# Mutating a nanobody against a DUF2171 protein

The starting design was a nanobody (VHH) modelled against a DUF2171 domain-containing protein from Sphingomonadaceae, on a patch of strands and adjoining loops. All structures and binding effects here were computed, and only experiments could confirm them.

Target sequence: MSDDGQTSWPTESGFVRKGMTVIDAEGAVLGVVDRVDGQEVLLAEAGHPFITVSEIDGIDGERILLAPRGDATFGLGAEP

Starting nanobody: QVQLQESGGGLVQAGGSLRLSCAVSGSISRIVITDWYRQAPGKQRELVASLNSYGYTNYADSVKGRFTITRDNAKNTVYLQMNSLKPEDTAVYYCHADIPLPSNPGRVHQYWGQGTQVTVSS

Predicted structure:
Amino acid sequence: MSDDGQTSWPTESGFVRKGMTVIDAEGAVLGVVDRVDGQEVLLAEAGHPFITVSEIDGIDGERILLAPRGDATFGLGAEP
Amino acid sequence: QVQLQESGGGLVQAGGSLRLSCAVSGSISRIVITDWYRQAPGKQRELVASLNSYGYTNYADSVKGRFTITRDNAKNTVYLQMNSLKPEDTAVYYCHADIPLPSNPGRVHQYWGQGTQVTVSS
């Protein structure tokens, strides 16, 4: 855990950096990265406190792209 | 209709400089993320530089210290200043941007330019 200097965190999907924009598979902006804590990518937005590293489909420049969740069948809330 | 149009490409001697421009036109209020990509013949497209609305930048290792991405919000124009050019920088350079939809500003759409050729001779 970094207290005051860490702005980049390695993950299996690549480096996640503070300030990266998180965009879901439908193009919705969920927020920006505040920090990474274990497997959780914490967002600065009140409505989306985190995503998990396993949800990341790709990291490209200053954006994190989330994987499609299969929401056409049951909606996203069924499998957090 | 949002359009991205690159300019400023061309032929330049090794060690020279070029500045690429990407003019964003249409009914837009801001650009959330903008990037430059490049693709040399027979190679995969690669990210060159990226800039978001918070001012964070990212550069490919191969261009760090030589290339600078900037944005002029008043003109909705993104620039890539390329210094100390090498033959390895020869590629088609593409502008890319995430821009809010007018009808749903919480959601972005991705836009690509047509590309501009940069050729660096030795």

Residues are numbered sequentially along each chain, not by an antibody scheme.

In CDR1, Ile33 packed against the target's Thr21, Glu62 and Arg63. That arginine formed salt bridges with the nanobody's Asp35 and Asp98. CDR2 lay across the target's Arg17 to Gly19, Val32, Gly61 and Glu62, while CDR3 ran along its Ile23 and Glu26 to Val29. The framework's Tyr37 hydrogen-bonded to target Asp60.

Each trial mutated the best nanobody so far, called the reference, and was compared with it.

## Trial 1

Mutating arginine 30 to serine in CDR1 left predicted binding essentially unchanged. Neither side chain made steady contact with the target, which probably explains why losing a long, charged group mattered so little. The starting design remained the reference.

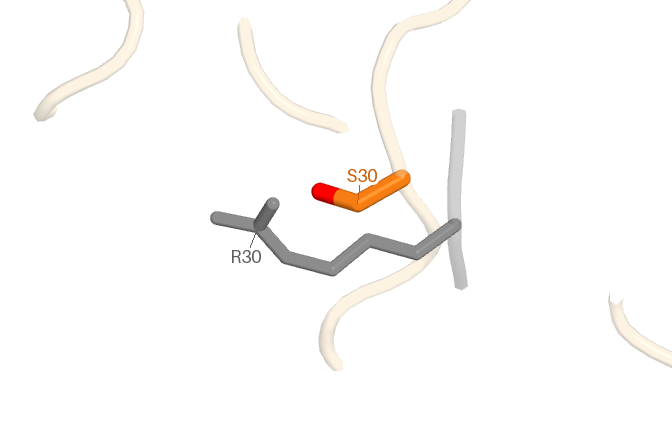
Arginine 30 to serine, with no target residue near enough to draw; close-ups show old side chains in gray, new ones in orange and target residues in blue. Only one of the repeated predictions is pictured each time, with dashes for its possible hydrogen bonds; the description keeps to bonds found in a majority of the models.

## Trial 2

With threonine 57 to serine and asparagine 58 to tyrosine, both in CDR2, the design ranked better. Position 57 only grazed the target's Glu62 before and after. Tyr58 kept the asparagine's packing on target Arg17 and Glu62 and added a hydrogen bond from its backbone to Glu62. An aromatic ring offers a broad surface to such long, charged side chains, although neither mutation was tested alone. Both entered the reference.

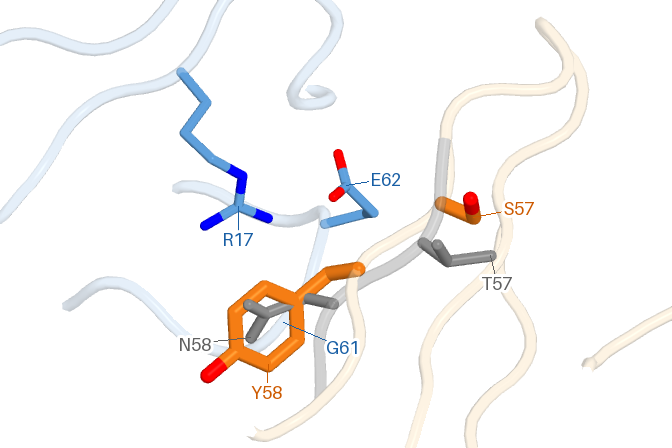
Threonine 57 to serine and asparagine 58 to tyrosine, beside target Arg17, Gly61 and Glu62.

## Trial 3

Tyrosine 56 to lysine, paired with tyrosine 58 to asparagine, greatly reduced predicted binding. The variant could not be placed reliably, so its contacts were unknown. Both CDR2 rings had covered the target, Tyr56 at Lys18 and Gly19, and Tyr58 at Arg17 and Glu62. Besides removing that packing, the pair may have put a positive charge uncomfortably near the target's lysine. The reference stayed.

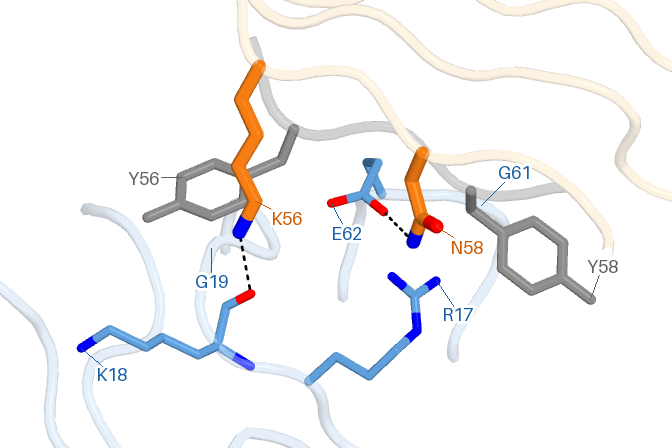
Tyrosine 56 to lysine and tyrosine 58 to asparagine, with target Arg17 to Gly19, Gly61 and Glu62.

## Trial 4

The CDR3 mutations glycine 106 to tryptophan and valine 108 to asparagine ranked far worse and were discarded. In the reference, the backbones of these residues hydrogen-bonded to target Val29 and Gly27, respectively, and Val108 also packed on target Ile23 and Gly27. No dependable pose emerged for the variant. Tryptophan may have distorted the loop, or polar asparagine may have suited the nonpolar contact poorly.

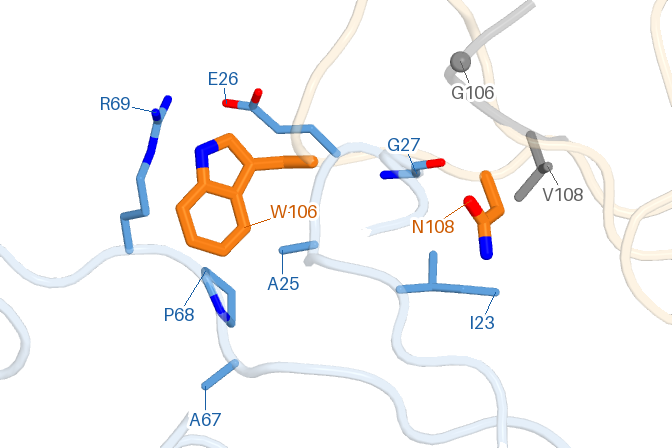
Glycine 106 to tryptophan and valine 108 to asparagine, overlaid on the earlier pose near target Ile23, Ala25 to Gly27 and Ala67 to Arg69.

## Trial 5

Changing serine 50 to threonine and tyrosine 58 to glycine gave a design predicted to bind much more weakly, and it was set aside. Ser50 had packed on target Gly61 and Glu62 and hydrogen-bonded to the latter's backbone. The new pose was uncertain, but threonine's extra methyl could have crowded this spot, while glycine left no side chain to cover target Arg17.

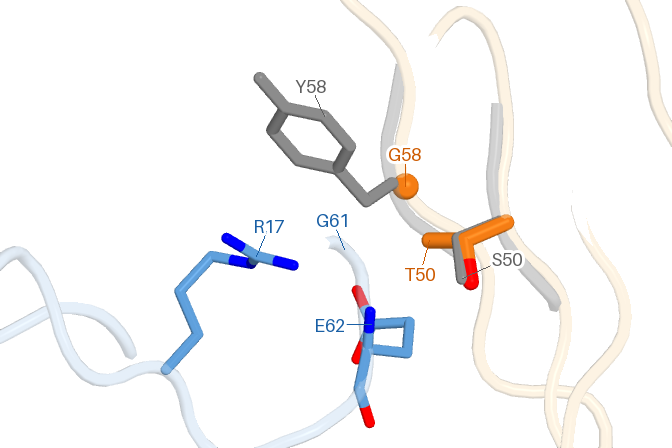
Serine 50 to threonine and tyrosine 58 to glycine, superimposed on the earlier pose by target Arg17, Gly61 and Glu62.

## Trial 6

Asparagine 52 to alanine, together with tyrosine 56 to arginine, was expected to reduce affinity sharply. Asn52 had hydrogen-bonded to the target's Thr21 and Gly19 backbone, which alanine's methyl group cannot do. Arginine also replaced the ring beside target Lys18. With two mutations and no trustworthy pose, the loss could not be apportioned. Neither was kept.

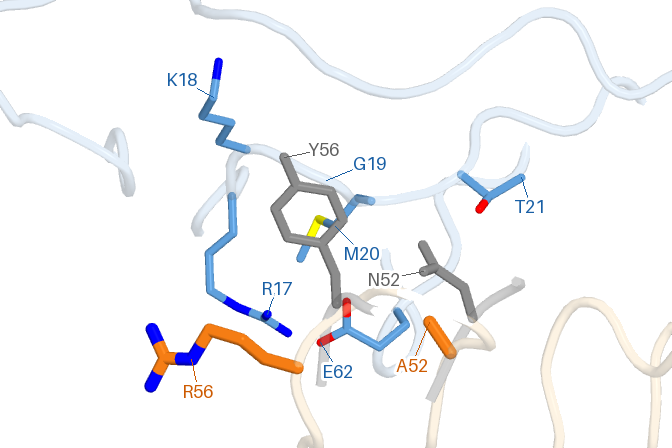
Asparagine 52 to alanine and tyrosine 56 to arginine, near target Arg17 to Thr21 and Glu62.

## Trial 7

A variant carrying tyrosine 58 to serine and valine 108 to isoleucine ranked worse, leaving the reference in place. Its position on the target was unresolved. Serine was probably too small to reproduce the ring's packing on target Arg17 and Glu62, and isoleucine may have been too long for valine's place against target Ile23 and Gly27.

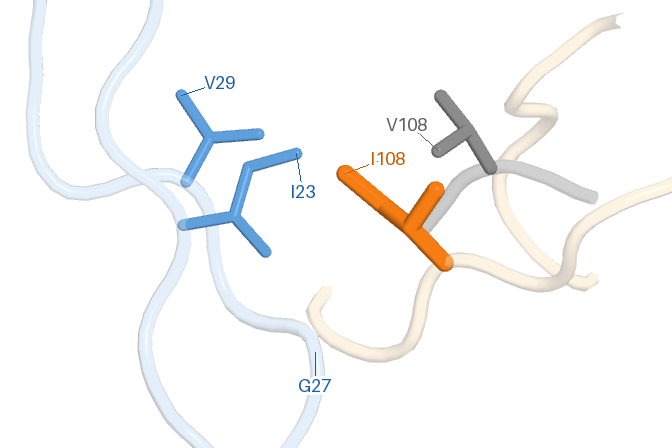
Valine 108 to isoleucine, with target Ile23, Gly27 and Val29.

## Trial 8

After tyrosine 56 to glutamine and arginine 107 to asparagine, predicted binding was reduced. Gln56 merely brushed target Gly19 and Val32, abandoning Lys18. In CDR3, Asn107 kept a hydrogen bond to the backbone of target Glu26 and packed on Gly27 and Ala28, but being neutral it lost arginine's salt bridge to Glu26.

Elsewhere, the nanobody's Asn52 lost its bond to target Thr21, and Tyr58 its backbone bond to target Glu62. Gains such as a hydrogen bond from Tyr54 to the backbone of target Ala44 apparently did not compensate. The pair was dropped.

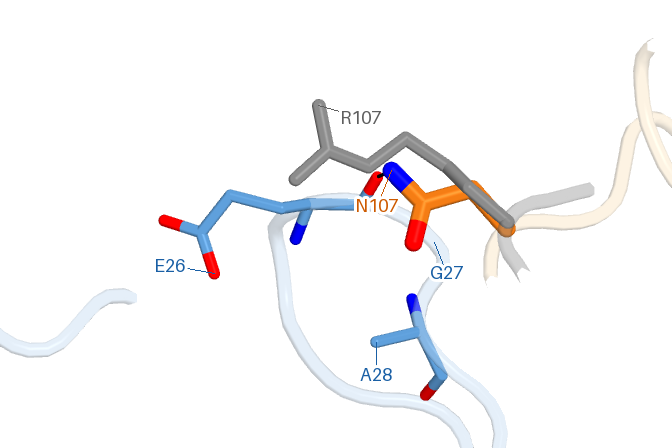
Arginine 107 to asparagine, next to target Glu26, Gly27 and Ala28.

## Trial 9

Aspartate 98 to serine, alone in CDR3, ranked far worse and was not retained. The aspartate had formed a salt bridge with target Arg63, which a short, neutral serine cannot supply. Although no reliable pose was obtained, the result suggested that this charge pair was an anchor, and that the nanobody's Asp35 could not stand in for it.

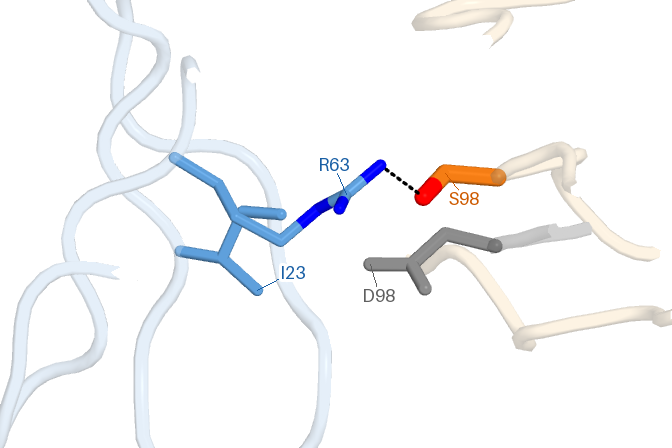
Aspartate 98 to serine, with target Ile23 and Arg63.

## Trial 10

Mutating isoleucine 33 to proline in CDR1 greatly reduced predicted binding, so isoleucine stayed. It had packed against target Thr21 and Arg63, whereas the variant had no well-defined pose. Proline has less reach, lacks a backbone NH and restricts the chain, so lost packing or an altered loop could have been responsible.

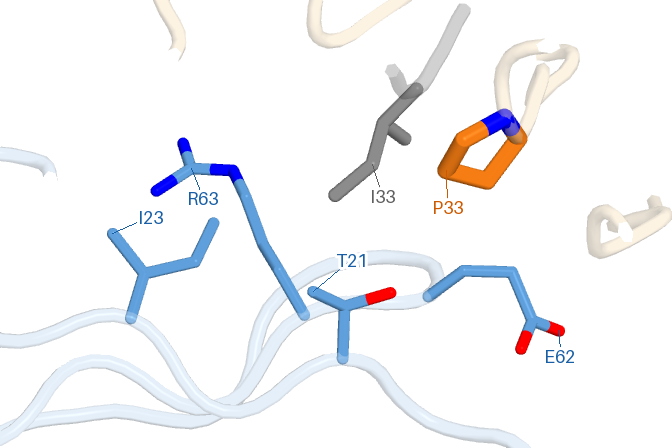
Isoleucine 33 to proline, among target Thr21, Ile23, Glu62 and Arg63.

## Trial 11

Valine 32 to histidine in CDR1, combined with tyrosine 58 to arginine, was predicted to bind more weakly. The nanobody's Val32 had only lightly touched target Thr21 and Val29, and the variant's contacts could not be established. Arginine might have paired with target Glu62, but it would also have faced the like-charged Arg17, and it replaced the packing ring. Histidine's share was unknown, and both mutations were dropped.

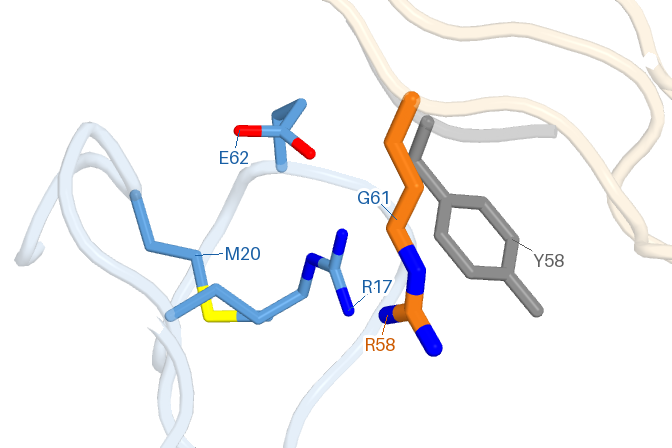
Tyrosine 58 to arginine, beside target Arg17, Met20, Gly61 and Glu62.

## Trial 12

With tyrosine 54 to tryptophan in CDR2, predicted binding was improved. Tyrosine had packed only on the target's Val32, whereas tryptophan also reached Thr21, Val29 and Gly31. The larger ring system probably covered this mostly nonpolar surface better, helped by glycine's lack of a side chain. The nanobody's Val108 also gained packing on target Val29. Tyr58 lost its backbone bond to target Glu62, suggesting that bond was dispensable. This became the reference.

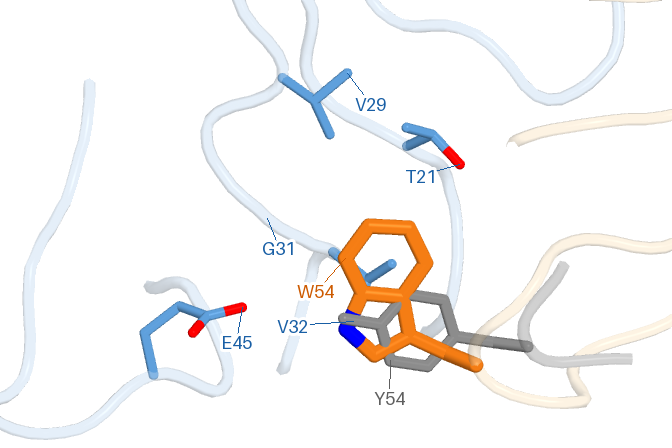
Tyrosine 54 to tryptophan, with target Thr21, Val29, Gly31, Val32 and Glu45.

## Trial 13

On its own, tyrosine 56 to arginine ranked far worse and was not carried forward. It removed the ring from target Lys18 and Gly19, and no credible pose was found. Charge repulsion may have contributed, but neutral glutamine had also appeared in a weaker-ranked design, making lost aromatic packing the more general explanation.

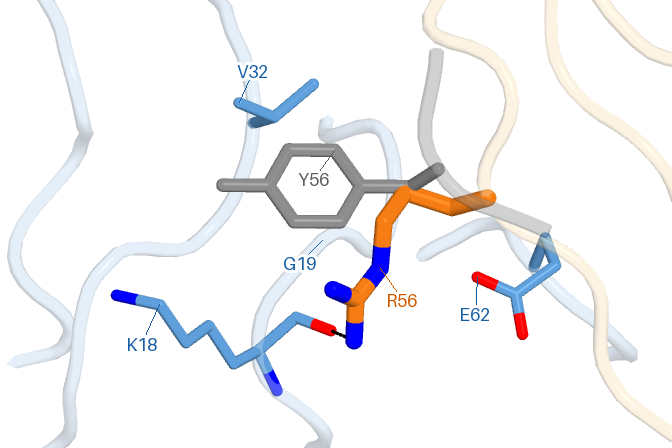
Tyrosine 56 to arginine, near target Lys18, Gly19, Val32 and Glu62.

## Trial 14

Valine 108 to leucine was expected to reduce affinity, so valine was retained. Leucine preserved the backbone hydrogen bond to target Gly27 and the packing on Val29, but no longer packed on Ile23 or Gly27. Since both residues are hydrophobic, shape probably mattered: valine is compact and branches close to the backbone.

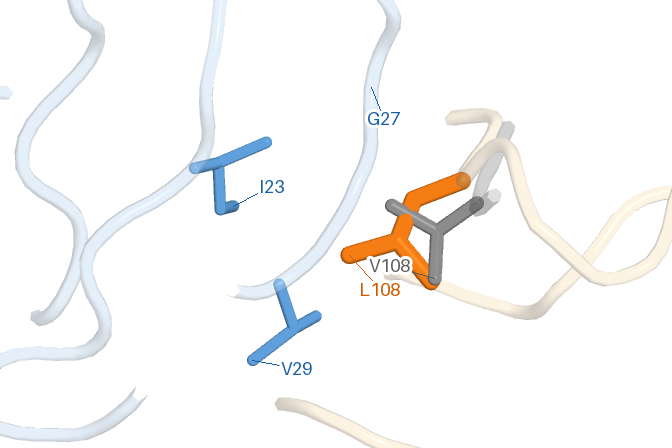
Valine 108 to leucine, alongside target Ile23, Gly27 and Val29.

## Trial 15

Combining tyrosine 56 to glutamine with valine 108 to isoleucine greatly reduced predicted binding. The pose was too uncertain to interpret. The pair altered packing at two separate places, target Lys18 and Gly19 and the patch around target Ile23, so either or both could have contributed. The reference stood.

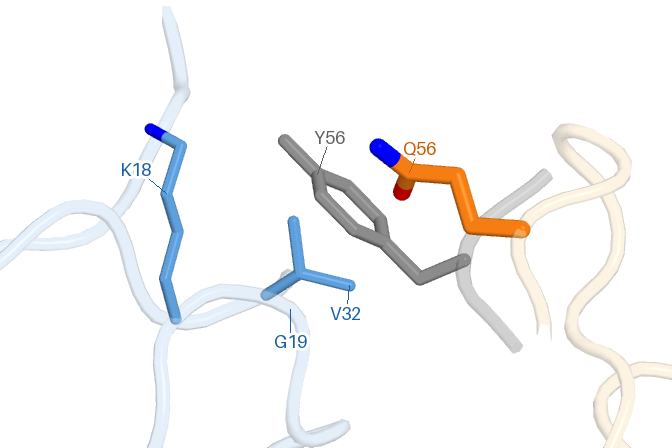
Tyrosine 56 to glutamine, laid onto the earlier pose with target Lys18, Gly19 and Val32.

## Trial 16

Proline 100 to leucine and proline 102 to arginine, both in CDR3, gave a design predicted to bind much more tightly. Neither position contacted the target steadily, before or after. Elsewhere, Ile33 exchanged packing on target Thr21 for Glu62, and Val108 lost its contact with target Val29. These shifts did not explain the gain. Removing the prolines may have let the loop settle more favorably, but that remained conjecture. Both mutations were kept.

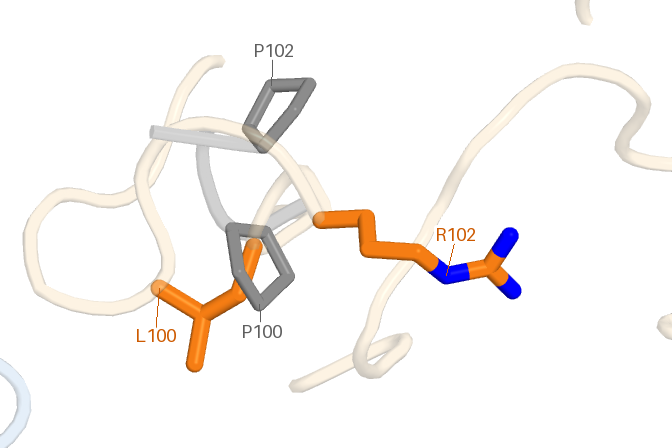
Proline 100 to leucine and proline 102 to arginine, with no target residue within drawing range.

## The final design

The best design came from trial 16 and carried Trp54, Ser57, Tyr58, Leu100 and Arg102. It ranked far better than the start, with a confidently predicted interface.

Final nanobody: QVQLQESGGGLVQAGGSLRLSCAVSGSISRIVITDWYRQAPGKQRELVASLNSWGYSYYADSVKGRFTITRDNAKNTVYLQMNSLKPEDTAVYYCHADILLRSNPGRVHQYWGQGTQVTVSS

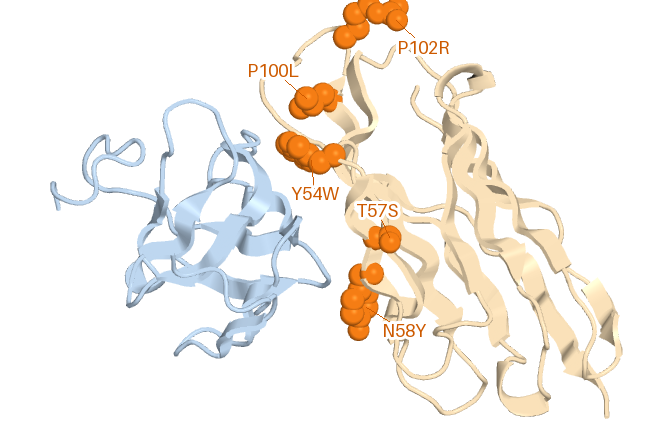
The whole final complex, with the target pale blue, the nanobody pale orange and side chains that differ from the start as orange spheres.

## What the target wants from a binder

The predictions favored acidic partners for target Arg63: Asp98, supported by a single mutation, and the untested Asp35. Beside them, Ile33 supplied nonpolar packing.

In CDR2 they favored aromatic rings: tryptophan at 54 over target Thr21, Val29, Gly31 and Val32, tyrosine at 56 on Lys18 and Gly19, and tyrosine at 58 on Arg17 and Glu62. Small, polar Ser50 and hydrogen-bonding Asn52 completed this surface, though neither was tested alone.

In CDR3 they favored compact Val108 against target Ile23 and Gly27. Arg107 stayed beside target Glu26, although its salt bridge was absent from the final model. Leu100 and Arg102 were favored as a pair despite making no steady contact.

The changes to avoid, by these predictions, were serine at 98, proline at 33, arginine at 56 and leucine at 108. Every other variant that gave up Tyr56, Tyr58 or Val108 also ranked worse, though always with a second mutation present.